Scientist: A phenylalanine sits among the leucines and valines of this mostly helical site, with acidic residues farther along the surface. The protein is RNA polymerase subunit sigma-70 from Amycolatopsis, possibly just one domain of it.

The target sequence is: MKVDDGTIPAEAFDAHRVQLRTVAHRLLGSPDAADAAMREALARLTDAGVDNNLGSWLTAVVARVCIEQLRGREADVDLSNEARLADSVGLALVIALEQLTPAERLTFVLRDLFAMPYDEIGPIVNRSPVAARQLADRARHLVHDAGIDF

The starting minibinder, our first baseline, is: MSRRRRREEIRRRLKKLRKKMALMRYVIDYLEKQFDGGGETARRILRYMKEKLAETEEEFEEVLRRLR

Backbone model:
């Protein structure tokens, strides 16, 4: 008998915990800061209602917490706003990319950020050029919905 | 008047290029850590991405020279 096909937010968070913590650690540069961001993200999850798009929602919450922490550091340091904005958008982009399948992620990055032709992407992702375009189109819609424009 | 507008367009282009380079660097670093010990395909992709970053960096410097 299958145990629980429906995922509650806390269980889904635990299932993704290693990936989410790894992203937070890379963004924040310290294990303690990453752990704090994970606790804050979980608290936001239990405070806000969550629907069936849970993996994407978890990623967005962790990203938002990390971006807020980085913005707090900027307030303490007189640094270029442009550099910090680009870092924040880069963080959000990577986190949105984590919501995609590996093929979708790789295709979108190679196409939209690095301008690789679909004829060259296809073999890399084991798809026809037309299928690779479809992967990139789906990924592009997610990235656009996350507010990322480049 | 169009000279002032032209320089402002150049500055706007520099801001876009700076954002793009920051994104490219971040994604390269992220994927490099995901591909640590990866195969020849992963190394080829990372090399391509680094070459494109270098091309974008050169474009930034060329555009910057137009302000000087």
């Amino acid at each position: 008998m299958k145990v629980d096909d429906g995922t509650i937010p806390a269980e889904a968070f635990d299932a993704h915990r290693v990936q989410l913590r790894t992203v937070a650690h890379r963004l924040l540069g310290s294990p303690d800061a990453a752990d704090a961001a994970m606790r804050e993200a979980l608290a936001r999850l239990t405070d806000a209602g969550v629907d069936n798009n849970l993996g994407s929602w978890l990623t967005a919450v962790v990203a938002r917490v990390c971006i807020e922490q980085l913005r707090g550091r900027e307030a303490d340091v007189d640094l270029s706003n442009e550099a910090r904005l680009a870092d924040s958008v880069g963080l959000a982009l990577v986190i949105a990319l984590e919501q995609l399948t590996p093929a979708e992620r790789l295709t979108f990055v190679l196409r939209d950020l690095f301008a690789m032709p679909y004829d060259e992407i296809g073999p890399i992702v084991n798809r026809s050029p037309v299928a690779a375009r479809q992967l990139a189109d789906r990924a592009r819609h997610l990235v656009h919905d996350a507010g990322i424009d480049f | 008047m169009s000279r002032r507008r032209r320089r402002e367009e150049i500055r706007r282009r520099l801001k876009k290029l700076r954002k793009k380079m920051a994104l490219m660097r971040y994604v390269i670093d992220y994927l490099e850590k995901q591909f640590d010990g990866g195969g020849e395909t992963a190394r080829r992709i990372l090399r391509y991405m680094k070459e494109k970053l270098a091309e974008t960096e050169e474009e930034f410097e060329e555009v910057l020279r137009r302000l000087r």

Colleague: That phenylalanine is the target's F114, and both binder helices meet it. Every structure and outcome here is a computational prediction, not an assay result.

Scientist: What happens to binding if we go with M49E?

Colleague: It's predicted to weaken. M49, on the binder's second helix, rests against target L110 and F114, and with glutamate no reliable pose emerges. A charge is probably hard to bury in that greasy patch. M49 stays.

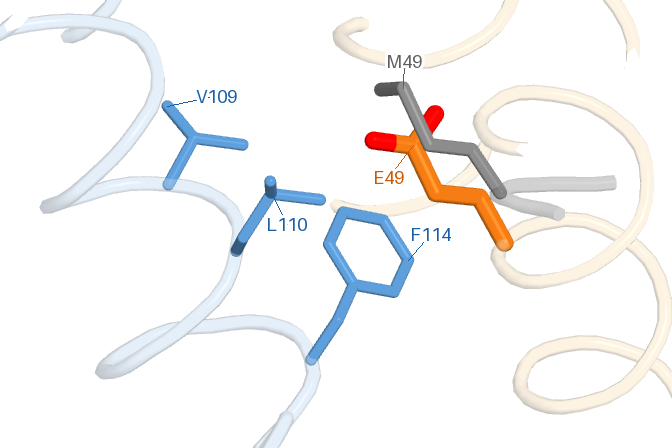
M49E beside target V109, L110 and F114, with the old side chain gray, the new one orange and target residues blue. The close-ups each come from a single predicted structure, whose polar contacts are dashed; a bond that most other predictions lack is treated as absent in the text.

Scientist: R11K with V27T: keep or toss, binding-wise?

Colleague: Keep; predicted binding improves, making this the baseline. Both are on the first helix, where position 11 has no stable contact either way. V27 touches target L113 and F114, while the similarly shaped threonine meets V109 and L113. Binder Y30 gains a hydrogen bond to target R105, and binder R18 reaches target A83. The substitutions come together, so neither gets sole credit.

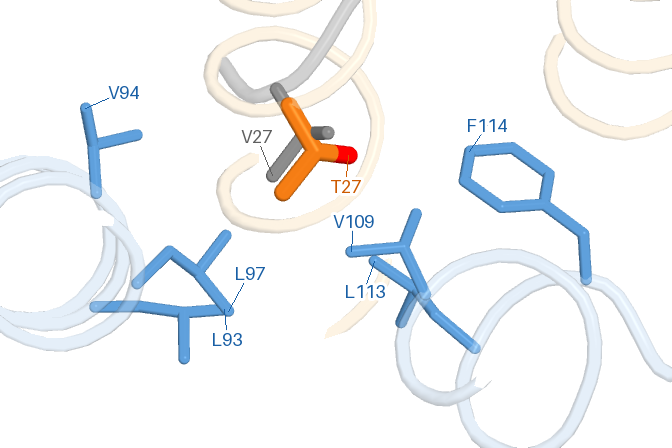
V27T among target residues including V109, L113 and F114.

Scientist: If Q34N were made, would binding suffer?

Colleague: Yes, in the model it would, so Q34 stays. This first-helix glutamine only grazes target R105, and the shorter asparagine holds nothing steadily. The binder shifts, losing contacts with target A83, L91 and D149. So faint an original contact doesn't really explain that.

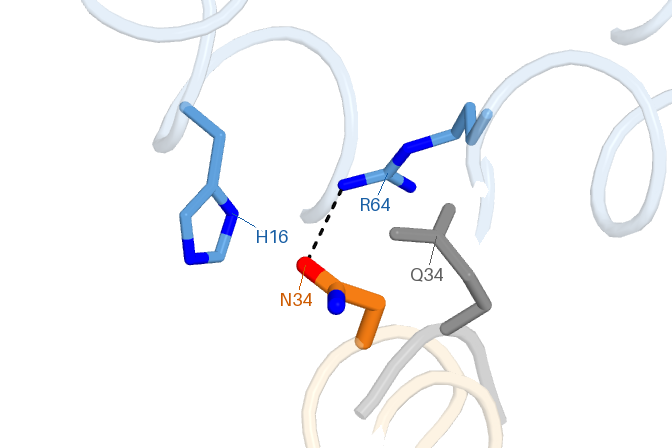
Q34N with target H16 and R64, the old binder overlaid on the new pose.

Scientist: What if we go with A22S and M49F?

Colleague: Predicted binding gets much weaker, and we drop both. First-helix A22 lies against target A86, and M49 against L110 and F114, but the mutant has no dependable pose. Serine's polarity or phenylalanine's rigid bulk could be responsible; the pair can't tell us which.

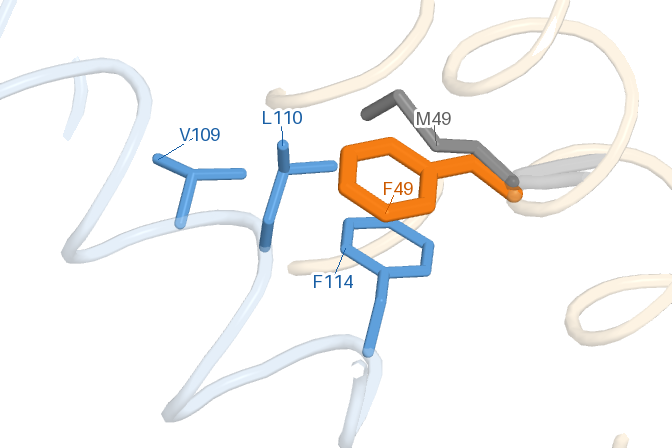
M49F near target V109, L110 and F114, the mutant overlaid on the earlier pose.

Scientist: F35M: keep or toss?

Colleague: Toss; computed binding worsens. F35, on the first helix, leans on target L106, and methionine doesn't maintain that contact. The binder moves, again letting go of target A83, L91 and D149. The stiff ring may help seat this end of the helix.

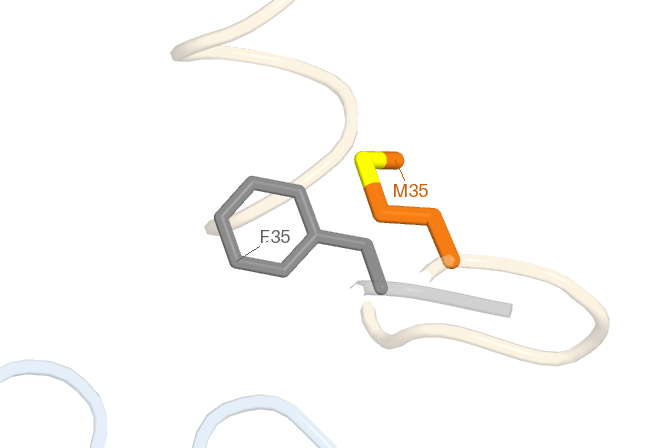
F35M, the old binder overlaid on the new pose, with no target residue close enough to draw.

Scientist: Would binding suffer with K15R?

Colleague: No, it's expected to improve, and R15 joins the baseline. The first-helix lysine already lies along target E82. Arginine keeps that contact and adds a salt bridge, plausibly because its longer reach and broad charged tip meet the carboxylate more easily.

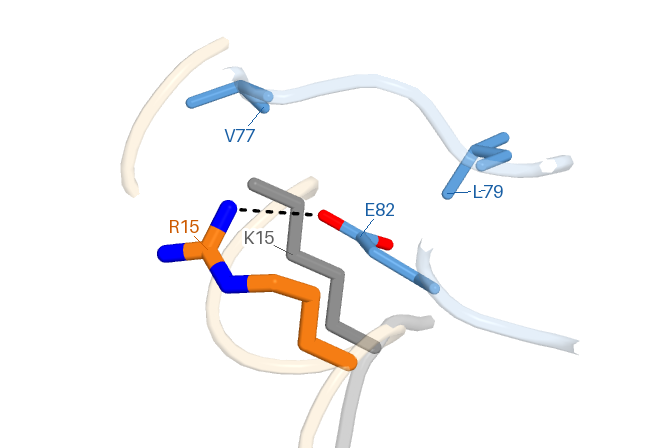
K15R beside target V77, L79 and E82.

Scientist: And what does Y26R do to binding?

Colleague: It improves the prediction, so we carry it forward. Y26, midway along the first helix, covers target D87, G90, L91 and V94. Arginine still lies across G90 and L91 and forms a salt bridge with D87. That pairing seems to outweigh losing V94, along with binder Y30's contact with target L97.

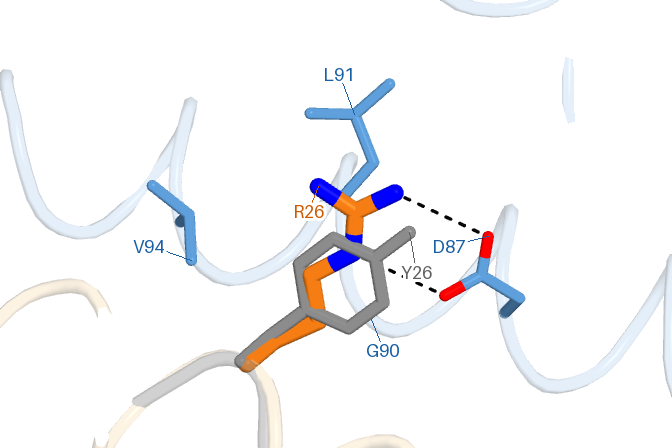
Y26R with target D87, G90, L91 and V94.

Scientist: Do we keep or toss R18H?

Colleague: Either; predicted binding is about the same, so the baseline stands. First-helix R18 touches target E82 and A83 and makes a salt bridge to E82. Histidine retains only A83, and the binder also loses its bridge to target D87 and Q34's hydrogen bond to target R105. The contacts don't explain why that costs so little.

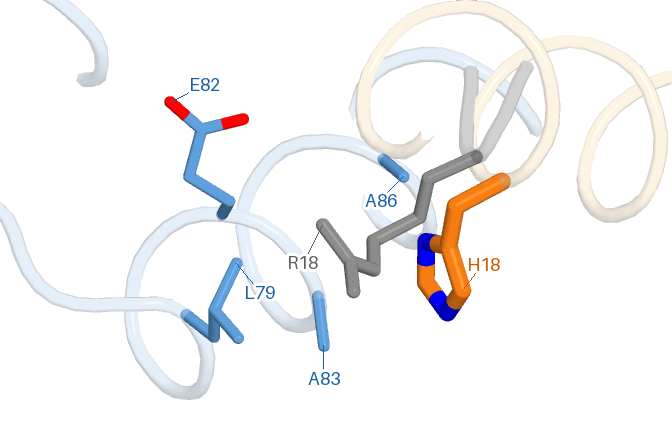
R18H near target L79, E82, A83 and A86.

Scientist: If Y48V were made, would binding suffer?

Colleague: Yes, the predictions say so, and Y48 stays. From the second helix, tyrosine nestles against target F114 and M116 and hydrogen-bonds to their backbone. Valine, short and without a hydroxyl, apparently can do neither job. Binder Q34's bond to target R105 also disappears.

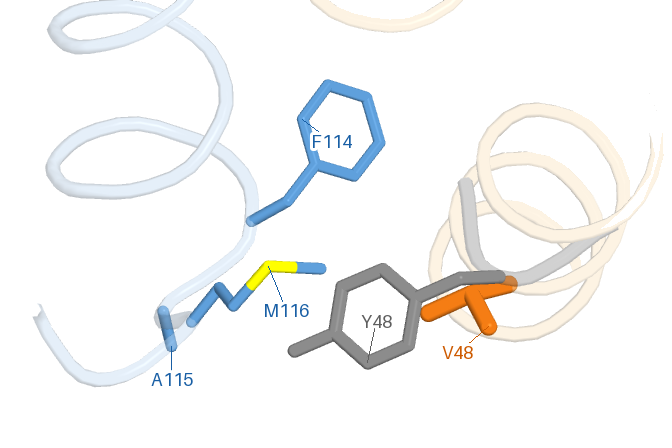
Y48V beside target F114, A115 and M116.

Scientist: What happens with A22F and M24V together?

Colleague: Modelled binding gets far weaker, so neither is kept. Position 22 leaves target A86 for G90 and V94, while position 24, also on the first helix, keeps target F114 but loses L113. The binder shifts, gaining contacts at target V89 and F150 but giving up its salt bridge from R18 to target E82. The ring may not fit where alanine does, though the valine could contribute too.

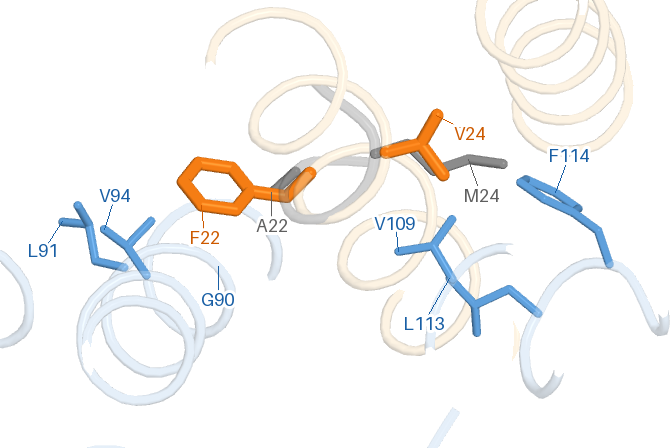
A22F and M24V with target residues including G90, V94, L113 and F114, the old binder overlaid on the new pose.

Scientist: R18L with M24Q: keep or toss?

Colleague: Keep; binding is predicted to improve, giving a new baseline. Leucine stays against target E82 and A83 without the salt bridge, which, as with histidine, looks dispensable. Glutamine keeps methionine's contact with target F114 and hydrogen-bonds to the backbone of L113. Binder K19 gains contact with target F150, while binder Q34 loses its bond to R105. Either substitution, or both, could account for the gain.

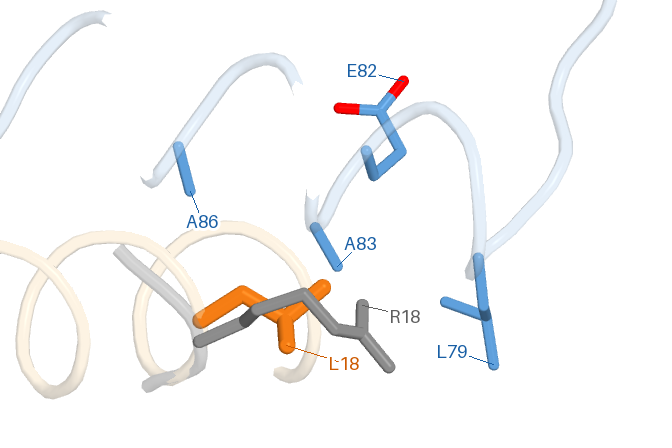
R18L beside target L79, E82, A83 and A86.

Scientist: Would K11F with L67K hurt binding?

Colleague: No, it's expected to hold steady, and the baseline is unchanged. Unlike the lysine, F11 settles against target V77 and L79. Position 67, at the end of the second helix, has no lasting contact either way. The added hydrophobic contact brings no evident net benefit.

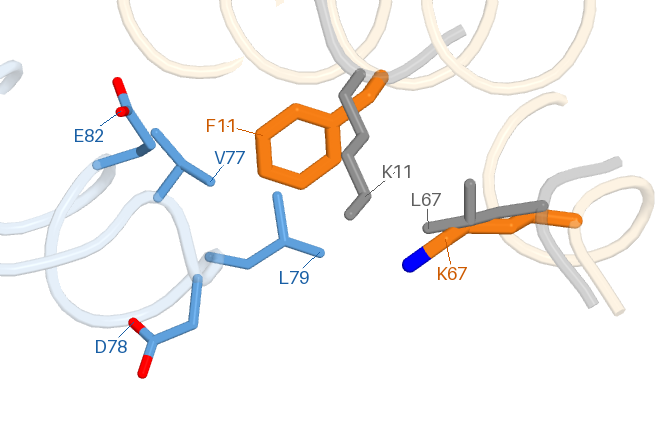
K11F and L67K, with target V77, D78, L79 and E82.

Scientist: What happens if we go with R65A?

Colleague: Nothing really; predicted binding is roughly unchanged, and R65 remains. Neither side chain engages the target from this spot late in the second helix, which probably explains the indifference.

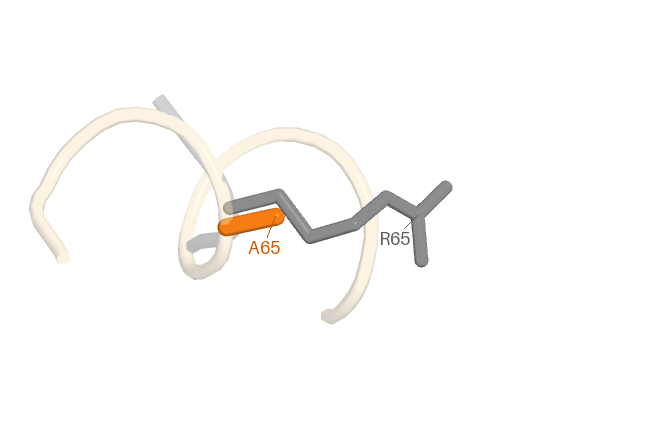
R65A, with no target residue near enough to draw.

Scientist: K20L with L31Y: keep or toss?

Colleague: Either; computed binding hardly moves, so we leave them out. Both are on the first helix. K20 just brushes target L113, whereas leucine sits firmly against it. L31 touches target V109; tyrosine does too, and also meets L106 and hydrogen-bonds to its backbone. Why these extra contacts bring no gain is unclear.

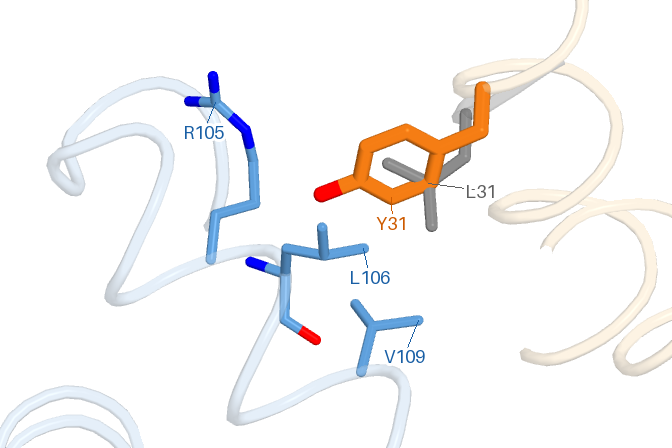
L31Y beside target R105, L106 and V109.

Scientist: If Y30W were made, would binding suffer?

Colleague: Yes, by prediction it would, so Y30 stays. This first-helix tyrosine lies against target V94, E98 and R105, hydrogen-bonding to R105. Tryptophan trades E98 for L97 and loses that bond. Binder L23 gains target G90, but binder L31 loses V109. Tyrosine's smaller ring and hydroxyl likely suit this partly charged spot better.

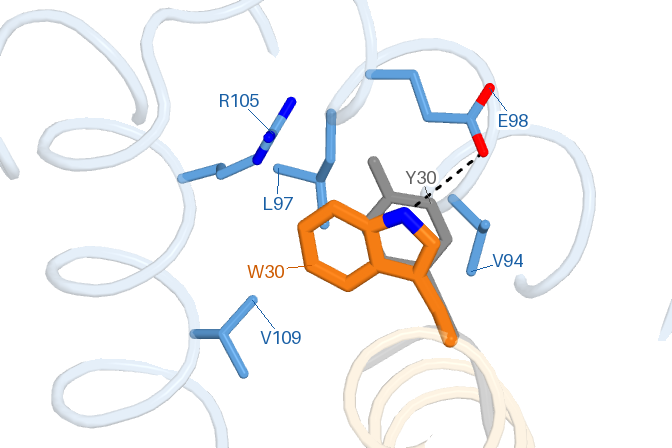
Y30W among target V94, L97, E98, R105 and V109.

Scientist: What does R43K do to binding?

Colleague: Essentially nothing in the model, so R43 remains. This second-helix position keeps its charge and has no stable target contact with either residue. Elsewhere, binder K11 meets target V77 and binder Q34 regains its bond to R105, without apparent benefit.

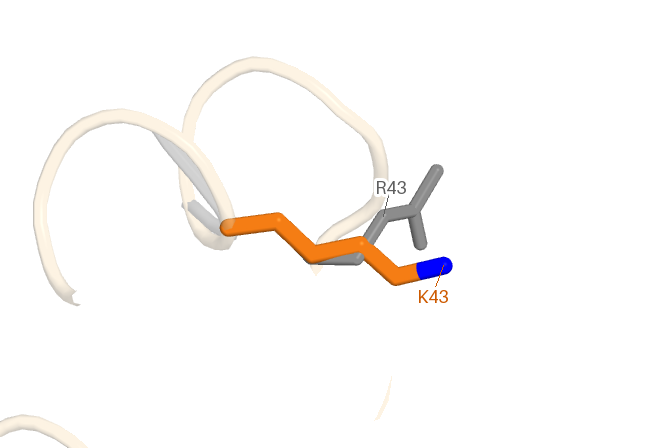
R43K, with no target residue within drawing range.

Scientist: Which design comes out best overall?

Colleague: The one carrying R11K, K15R, R18L, M24Q, Y26R and V27T. It has a confidently modelled interface and is predicted to bind far better than the start.

Its sequence is: MSRRRRREEIKRRLRKLLKKMALQRRTIDYLEKQFDGGGETARRILRYMKEKLAETEEEFEEVLRRLR

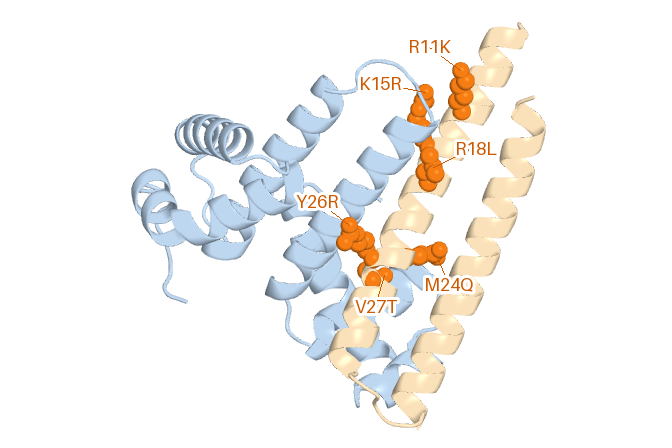
The whole final complex, with the target pale blue, the binder pale orange and side chains that differ from the start as orange spheres.

Scientist: So what does this target want from a binder?

Colleague: The predictions favor a hydrophobic core with well-placed polar groups around it. Binder I28, Y48 and M49 gather around target F114, while binder L23 fills the patch formed by V89, L93, L113 and F150. Tyrosines suit binder positions 30 and 48, offering both a ring and a hydrogen bond. Arginines at 15 and 26 pair with target E82 and D87. Leucine at 18, glutamine at 24 and threonine at 27 fit well, though each is introduced with another substitution.

The predictions also favor retaining Q34 and F35 and, less certainly, the small A22. They argue against an acid at 49, a short side chain at 48 and tryptophan at 30. Extra contacts from positions 11, 20 and 31, or changes away from the interface, show little predicted benefit.